The target is the beta-barrel domain-containing protein from leotiomyceta annotated as "Retrovirus-related Pol polyprotein from transposon TNT 1-94-like".

Target sequence, possibly a single domain: MPPSGAAYNIDWVWSFDSNTHIATHRDWFTTFTPLTSQITSKHNNTSYSVEGIGSIEIEVRRVMGNVVKRNVGPKNTTVTLRNVLYVPDFVCNVMGHPVREDYDISIGAERWIMDKKTGRGLGMLDKNPAGLVKILLKGQAKGETGFKGDVPEKITAEWSDEERSKH

Starting minibinder sequence: MSEEEREEEEREFTEELAELLENMMKFFDIKFPPEVRREAEEAIRIARSGDYKAARRQALRVLALFKKYNMKFLYHLLKDFLGIQ

Every structure and every change in binding described here is a computed prediction, and none has been measured.

## What does F73→Y do on helix 4?

The candidate scores far above the starting design. The binder's F73 lies against target residues R62, W112, G121, G123 and M124. Tyrosine keeps those neighbours, reaches M114 and adds a hydrogen bond to the backbone of R62. Some contacts elsewhere disappear, but the pocket seems to suit an aromatic ring with a polar tip. The Y73 design becomes the incumbent, the best so far and the base for further substitutions.

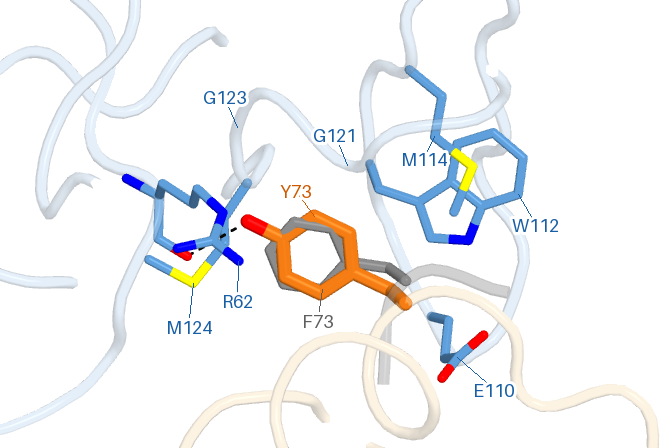
F73→Y among target R62, W112, M114 and M124, with the old side chain gray, the new one orange and target residues blue. Each close-up shows one of several predicted models, with close polar atoms joined by dashes; a bond that most other predictions lack is treated as absent in the text.

## How does E12→G fare on helix 1?

Predicted binding is about the same. Glycine gives up the salt bridge between binder E12 and target K69, while another appears between binder E9 and target R70. One charge pair may be standing in for the other along this basic loop. The incumbent keeps E12.

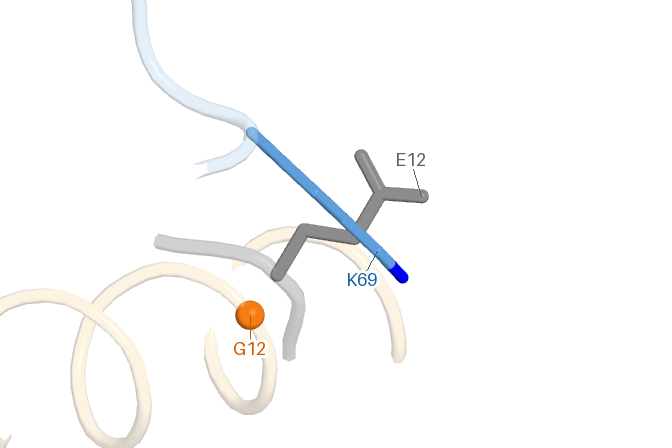
E12→G beside target K69.

## What about E12→Q?

This candidate also scores level with the incumbent. Glutamine has roughly the shape of glutamate without the charge, and the salt bridge to target K69 dwindles to a glancing touch. Taken with the glycine result, this suggests that the bridge is dispensable. E12 stays.

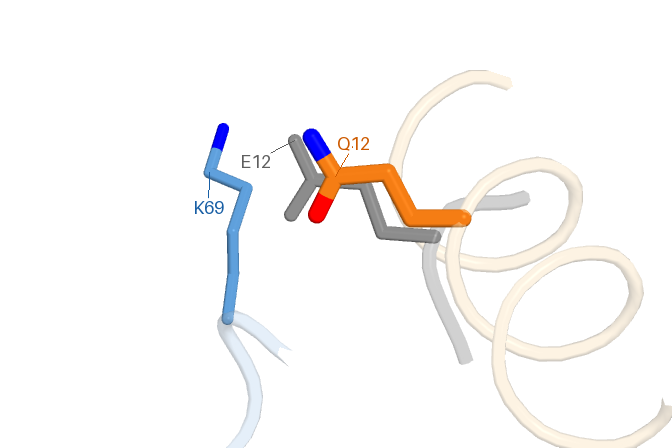
E12→Q next to target K69.

## Does L74→T matter on helix 4?

Yes, the candidate is predicted to bind more tightly. Binder L74 hydrogen-bonds to target E110 through its backbone alone. Threonine preserves that bond and adds one from its side chain, plausibly because a hydroxyl can partner a glutamate in a way that leucine cannot. Binder E16 also regains a salt bridge with target R70. T74 is carried forward.

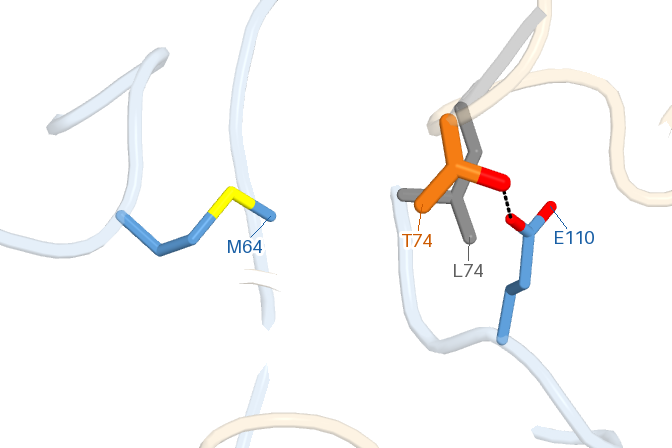
L74→T with target M64 and E110.

## What happens with F27→R and T74→K?

By the model, the pair is far less likely to bind. In a binder loop, F27 rests against target M64, M124, D126 and L136. Arginine trades that mostly hydrophobic seat for a salt bridge to D126, and neighbouring binder F28 loses touch with target M64 and E110.

On helix 4, K74 replaces threonine's side-chain hydrogen bond to target E110 with a salt bridge. The new charge pairs probably cannot repay the lost packing, although neither substitution is tested alone. Both are dropped.

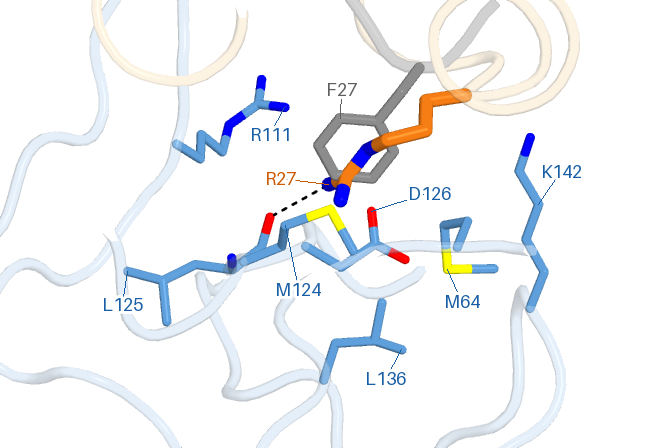
F27→R amid target M64, M124, D126 and L136.

## How do M71→F and H76→Q fare together?

They score above the incumbent. In the loop before helix 4, F71 covers target A109 as well as E110, which methionine already touches. On the helix, H76 has no lasting partner, whereas Q76 hydrogen-bonds to the target backbone at G119 and G121 and leans on R120. A flexible amide is a natural match for the accessible backbone around glycines, but the gain could come from either substitution. Both join the incumbent.

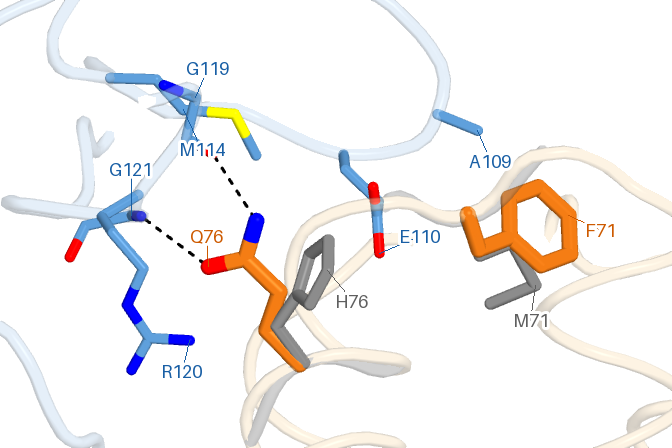
M71→F and H76→Q near target A109, E110, G119, R120 and G121.

## What does F71→Y change?

The score holds about steady. Either ring in this binder loop sits against target A109 and E110, and the added hydroxyl finds no new partner. That may be why the swap that helps at position 73 makes little difference here. F71 remains.

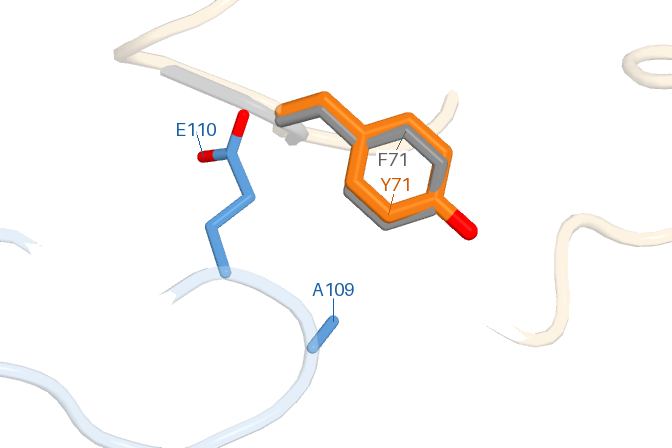
F71→Y alongside target A109 and E110.

## What comes of K26→E with F28→M?

The candidate is about as likely to bind as the incumbent, by the model. Binder K26, at the end of helix 1, only grazes target K142, and glutamate makes no stable contact. In the following loop, F28 meets target M64, E110 and R111, while methionine settles against M124 instead. A new hydrogen bond from binder N23 to the backbone of target M64 may help offset the losses. Neither substitution is kept.

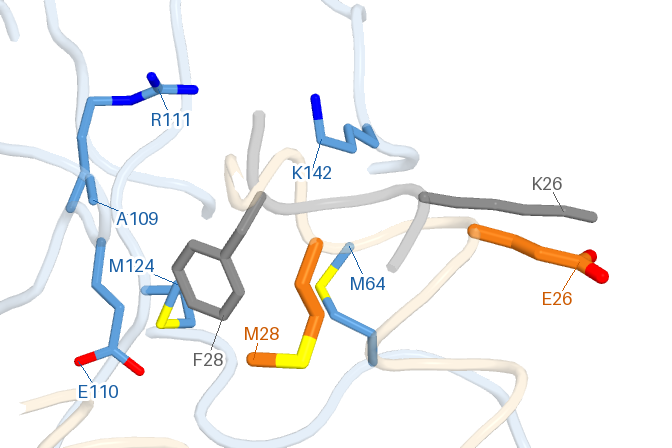
K26→E and F28→M with target M64, E110, R111, M124 and K142.

## Do F27→L and L77→W make a difference?

They do: the candidate is predicted to bind more weakly. The binder's F27 spans target M64, M124, D126, L136 and K142 and forms a backbone hydrogen bond to R111, while leucine retains only M124. On helix 4, W77 adds target V63 to the existing M64 contact, but binder F28 loses M64.

Leucine may be too small to cover the ring's patch, or tryptophan may crowd the area around M64. The pairing leaves both readings open, and the incumbent stands.

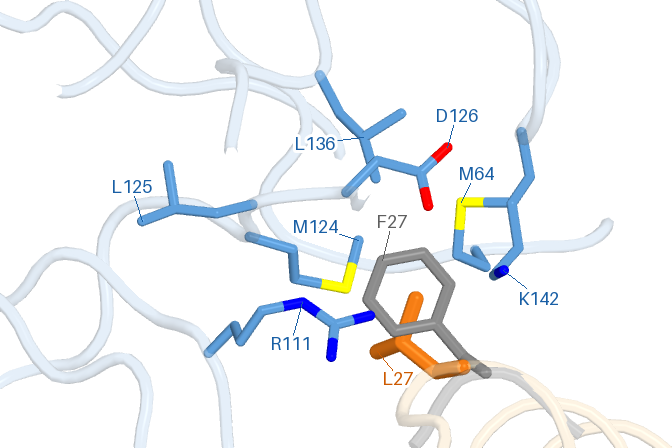
F27→L facing target M64, R111, M124, D126, L136 and K142.

## How does N23→S play out?

It leaves predicted binding essentially unchanged. On helix 1, serine touches target M64 just as asparagine does, with modest rearrangements elsewhere. Either small polar side chain appears adequate, and N23 is retained.

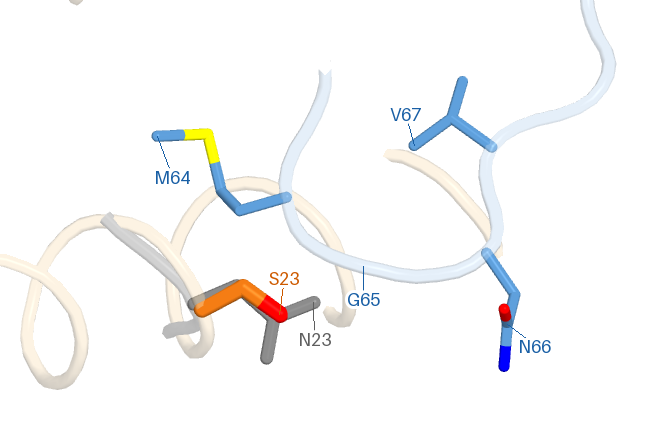
N23→S by target M64, G65, N66 and V67.

## And M24→S next door?

The result is another tie with the incumbent. Binder M24 nestles against target M64, which the shorter serine scarcely reaches. Meanwhile binder F28 gains a backbone hydrogen bond to target R111, and binder I30 meets target A109. These may compensate, or the methionine contact may simply be worth little. M24 stays.

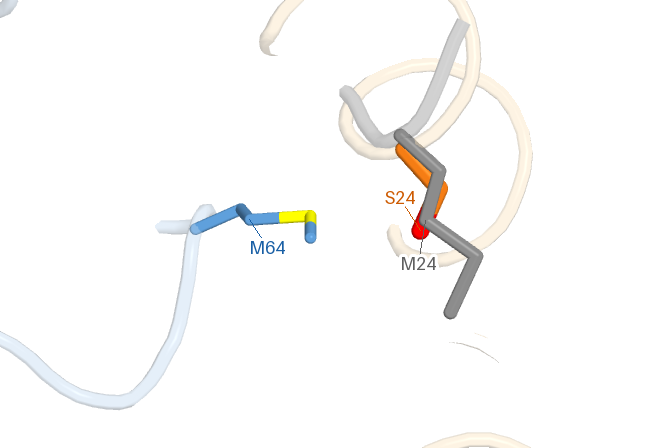
M24→S opposite target M64.

## What does F28→M do alone?

On its own, it scores about even with the incumbent. Methionine again exchanges the ring's contacts with target M64, E110 and R111 for M124. Binder F27 loses part of its grip, while binder N23 bonds to the backbone of target M64 and binder I30 picks up target E110. The loop seems able to adjust around either hydrophobic side chain. The incumbent keeps F28.

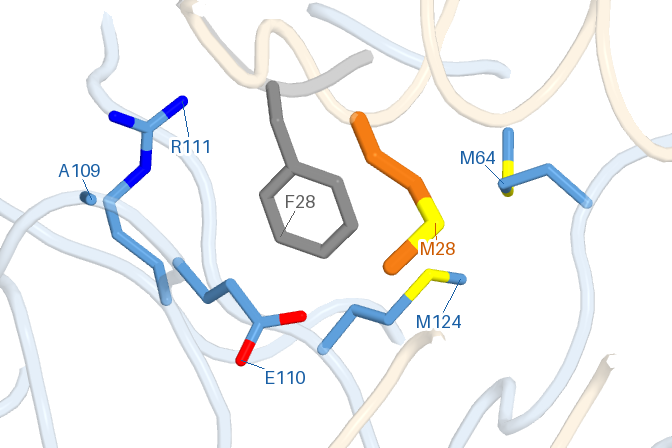
F28→M among target M64, E110, R111 and M124.

## Where do F13→L and F71→L lead?

The model finds binding about equally likely. On helix 1, leucine lies against target R70 as F13 does. At loop position 71 it keeps target E110 but lets go of A109. Neither ring looks essential, which hints, without proving it, that Q76 matters more than F71 in their joint gain. Neither leucine is adopted.

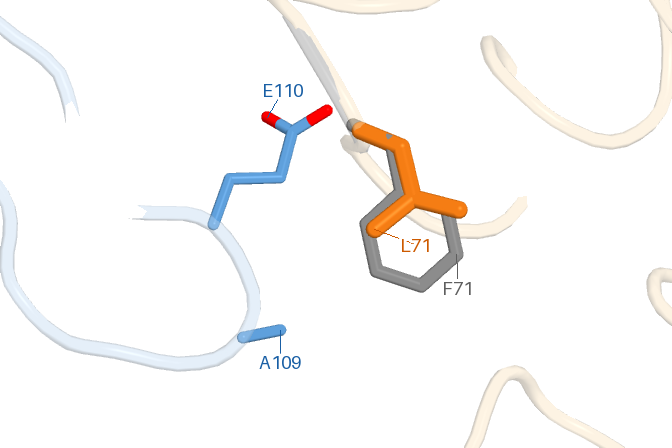
F71→L near target A109 and E110.

## What is the effect of K72→Y with Y73→Q?

The candidate scores far below the incumbent. On helix 4, position 72 makes the same backbone hydrogen bond to target E110 with either side chain. Q73 still touches target W112 and M114 and bonds to the backbone of G121, but it loses tyrosine's hold on R62, G123 and M124. Removing the ring from this pocket is the likeliest cause, though a cost from Y72 cannot be excluded. Both substitutions are discarded.

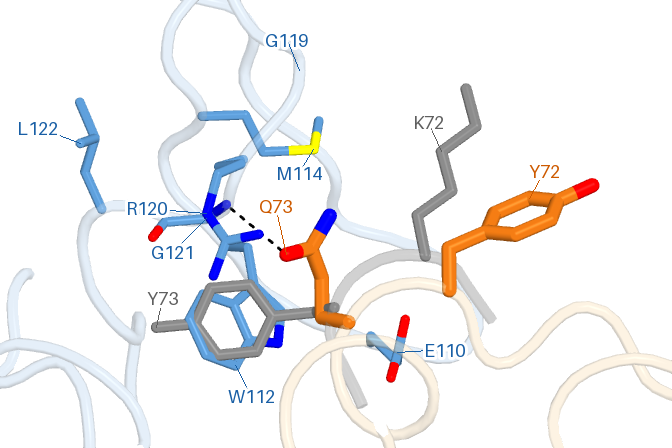
K72→Y and Y73→Q with target E110, W112, M114 and G121.

## What do L20→F and T74→H bring?

Tighter binding is predicted for this pair. On helix 1, L20 only brushes target V67, whereas the larger phenylalanine sits against it. On helix 4, histidine maintains both backbone and side-chain hydrogen bonding to target E110 and also reaches M64.

Each substitution plausibly fills spare space, so neither can claim the gain alone. Binder F27 shifts too, gaining target R61 while losing D126 and its bond to R111. F20 and H74 enter the incumbent.

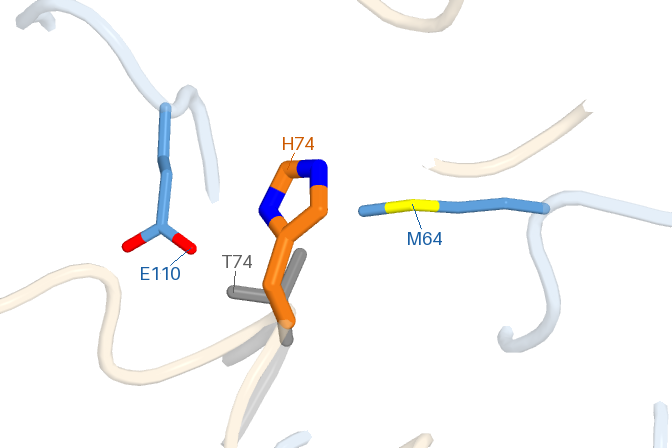
T74→H beside target M64 and E110.

## Does E16→D alter the picture?

The score hardly moves. From helix 1, E16 hydrogen-bonds to the target backbone at V68, K69 and R70. The shorter aspartate loses the V68 bond but keeps the others and lies against V67, K69 and R70. This target loop apparently accepts a carboxylate at either length. E16 remains.

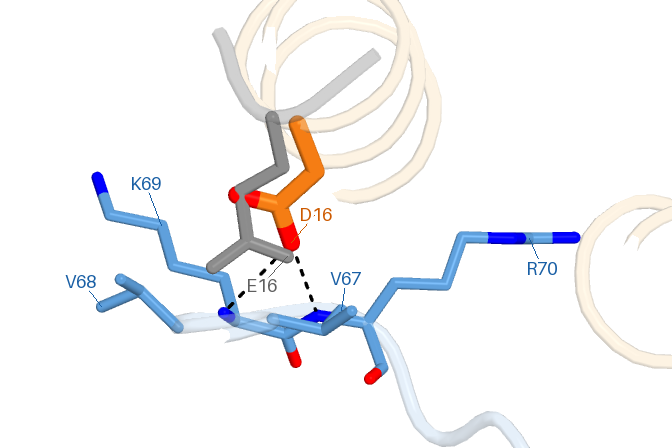
E16→D along target V67, V68, K69 and R70.

## How does E9→Q compare?

It is predicted to bind about as tightly as the incumbent. Early in helix 1, both glutamate and glutamine merely skim target R70, so removing the charge probably disturbs little. E9 is retained.

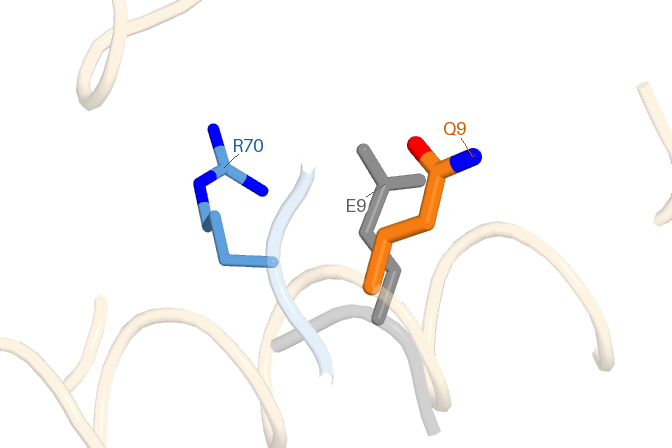
E9→Q near target R70.

## What follows from F81→N?

The candidate scores on a par with the incumbent. Near the end of helix 4, F81 rests on target R70 and V72. Asparagine gives up that packing, keeps the backbone hydrogen bond to R70 and adds a side-chain bond to it. The new bond may offset the missing ring, but the contacts do not explain why accompanying losses between helix 1 and target V68 and K69 cost so little. F81 stays.

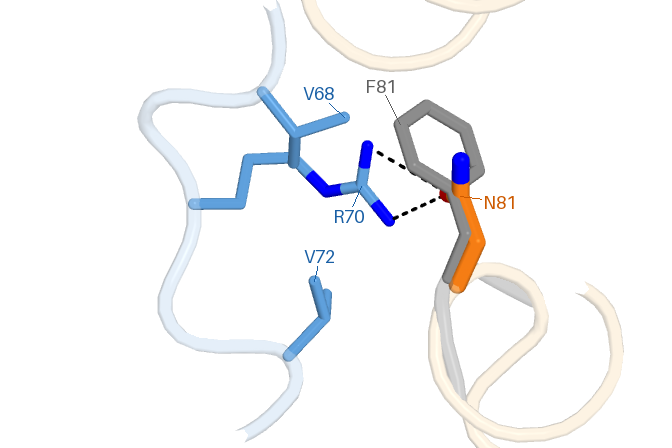
F81→N with target V68, R70 and V72.

## What does this target want from a binder?

The best design overall carries L20→F, M71→F, F73→Y, L74→H (by way of threonine) and H76→Q. It scores far above the starting design, and its interface is predicted with confidence.

Final sequence: MSEEEREEEEREFTEELAEFLENMMKFFDIKFPPEVRREAEEAIRIARSGDYKAARRQALRVLALFKKYNFKYHYQLLKDFLGIQ

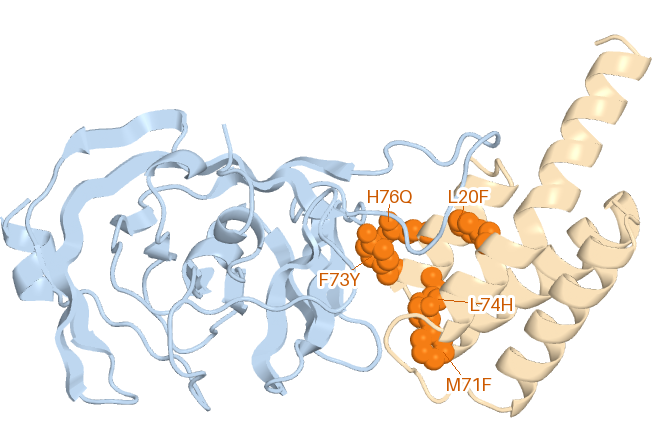
The final complex, with the target pale blue, the binder pale orange and the side chains that differ from the start as orange spheres.

The predictions most clearly favor tyrosine at binder position 73, with its ring among target W112, M114 and M124 and its hydroxyl within reach of the backbone of R62. At 74 they favor a polar residue, such as threonine or histidine, that hydrogen-bonds to target E110. Paired substitutions support an amide at 76 for the target backbone at G119 and G121, a large hydrophobic side chain at 20 for target V67, and keeping phenylalanine at 27 over target M64, M124 and L136.

Binder positions 9, 12, 13, 16, 23, 24, 26, 28 and 81 tolerate the alternatives tried, as does 71 once Q76 is present, though only acidic residues are sampled at 16 and only largely hydrophobic ones at 13, 28 and 71. The changes to avoid are removing the rings at 27 and 73, since every candidate predicted to bind more weakly lacks one of them, and trading hydrophobic coverage for salt bridges. Overall, the model favors aromatic anchors surrounded by hydrogen bonds to E110 and to the target's exposed backbone.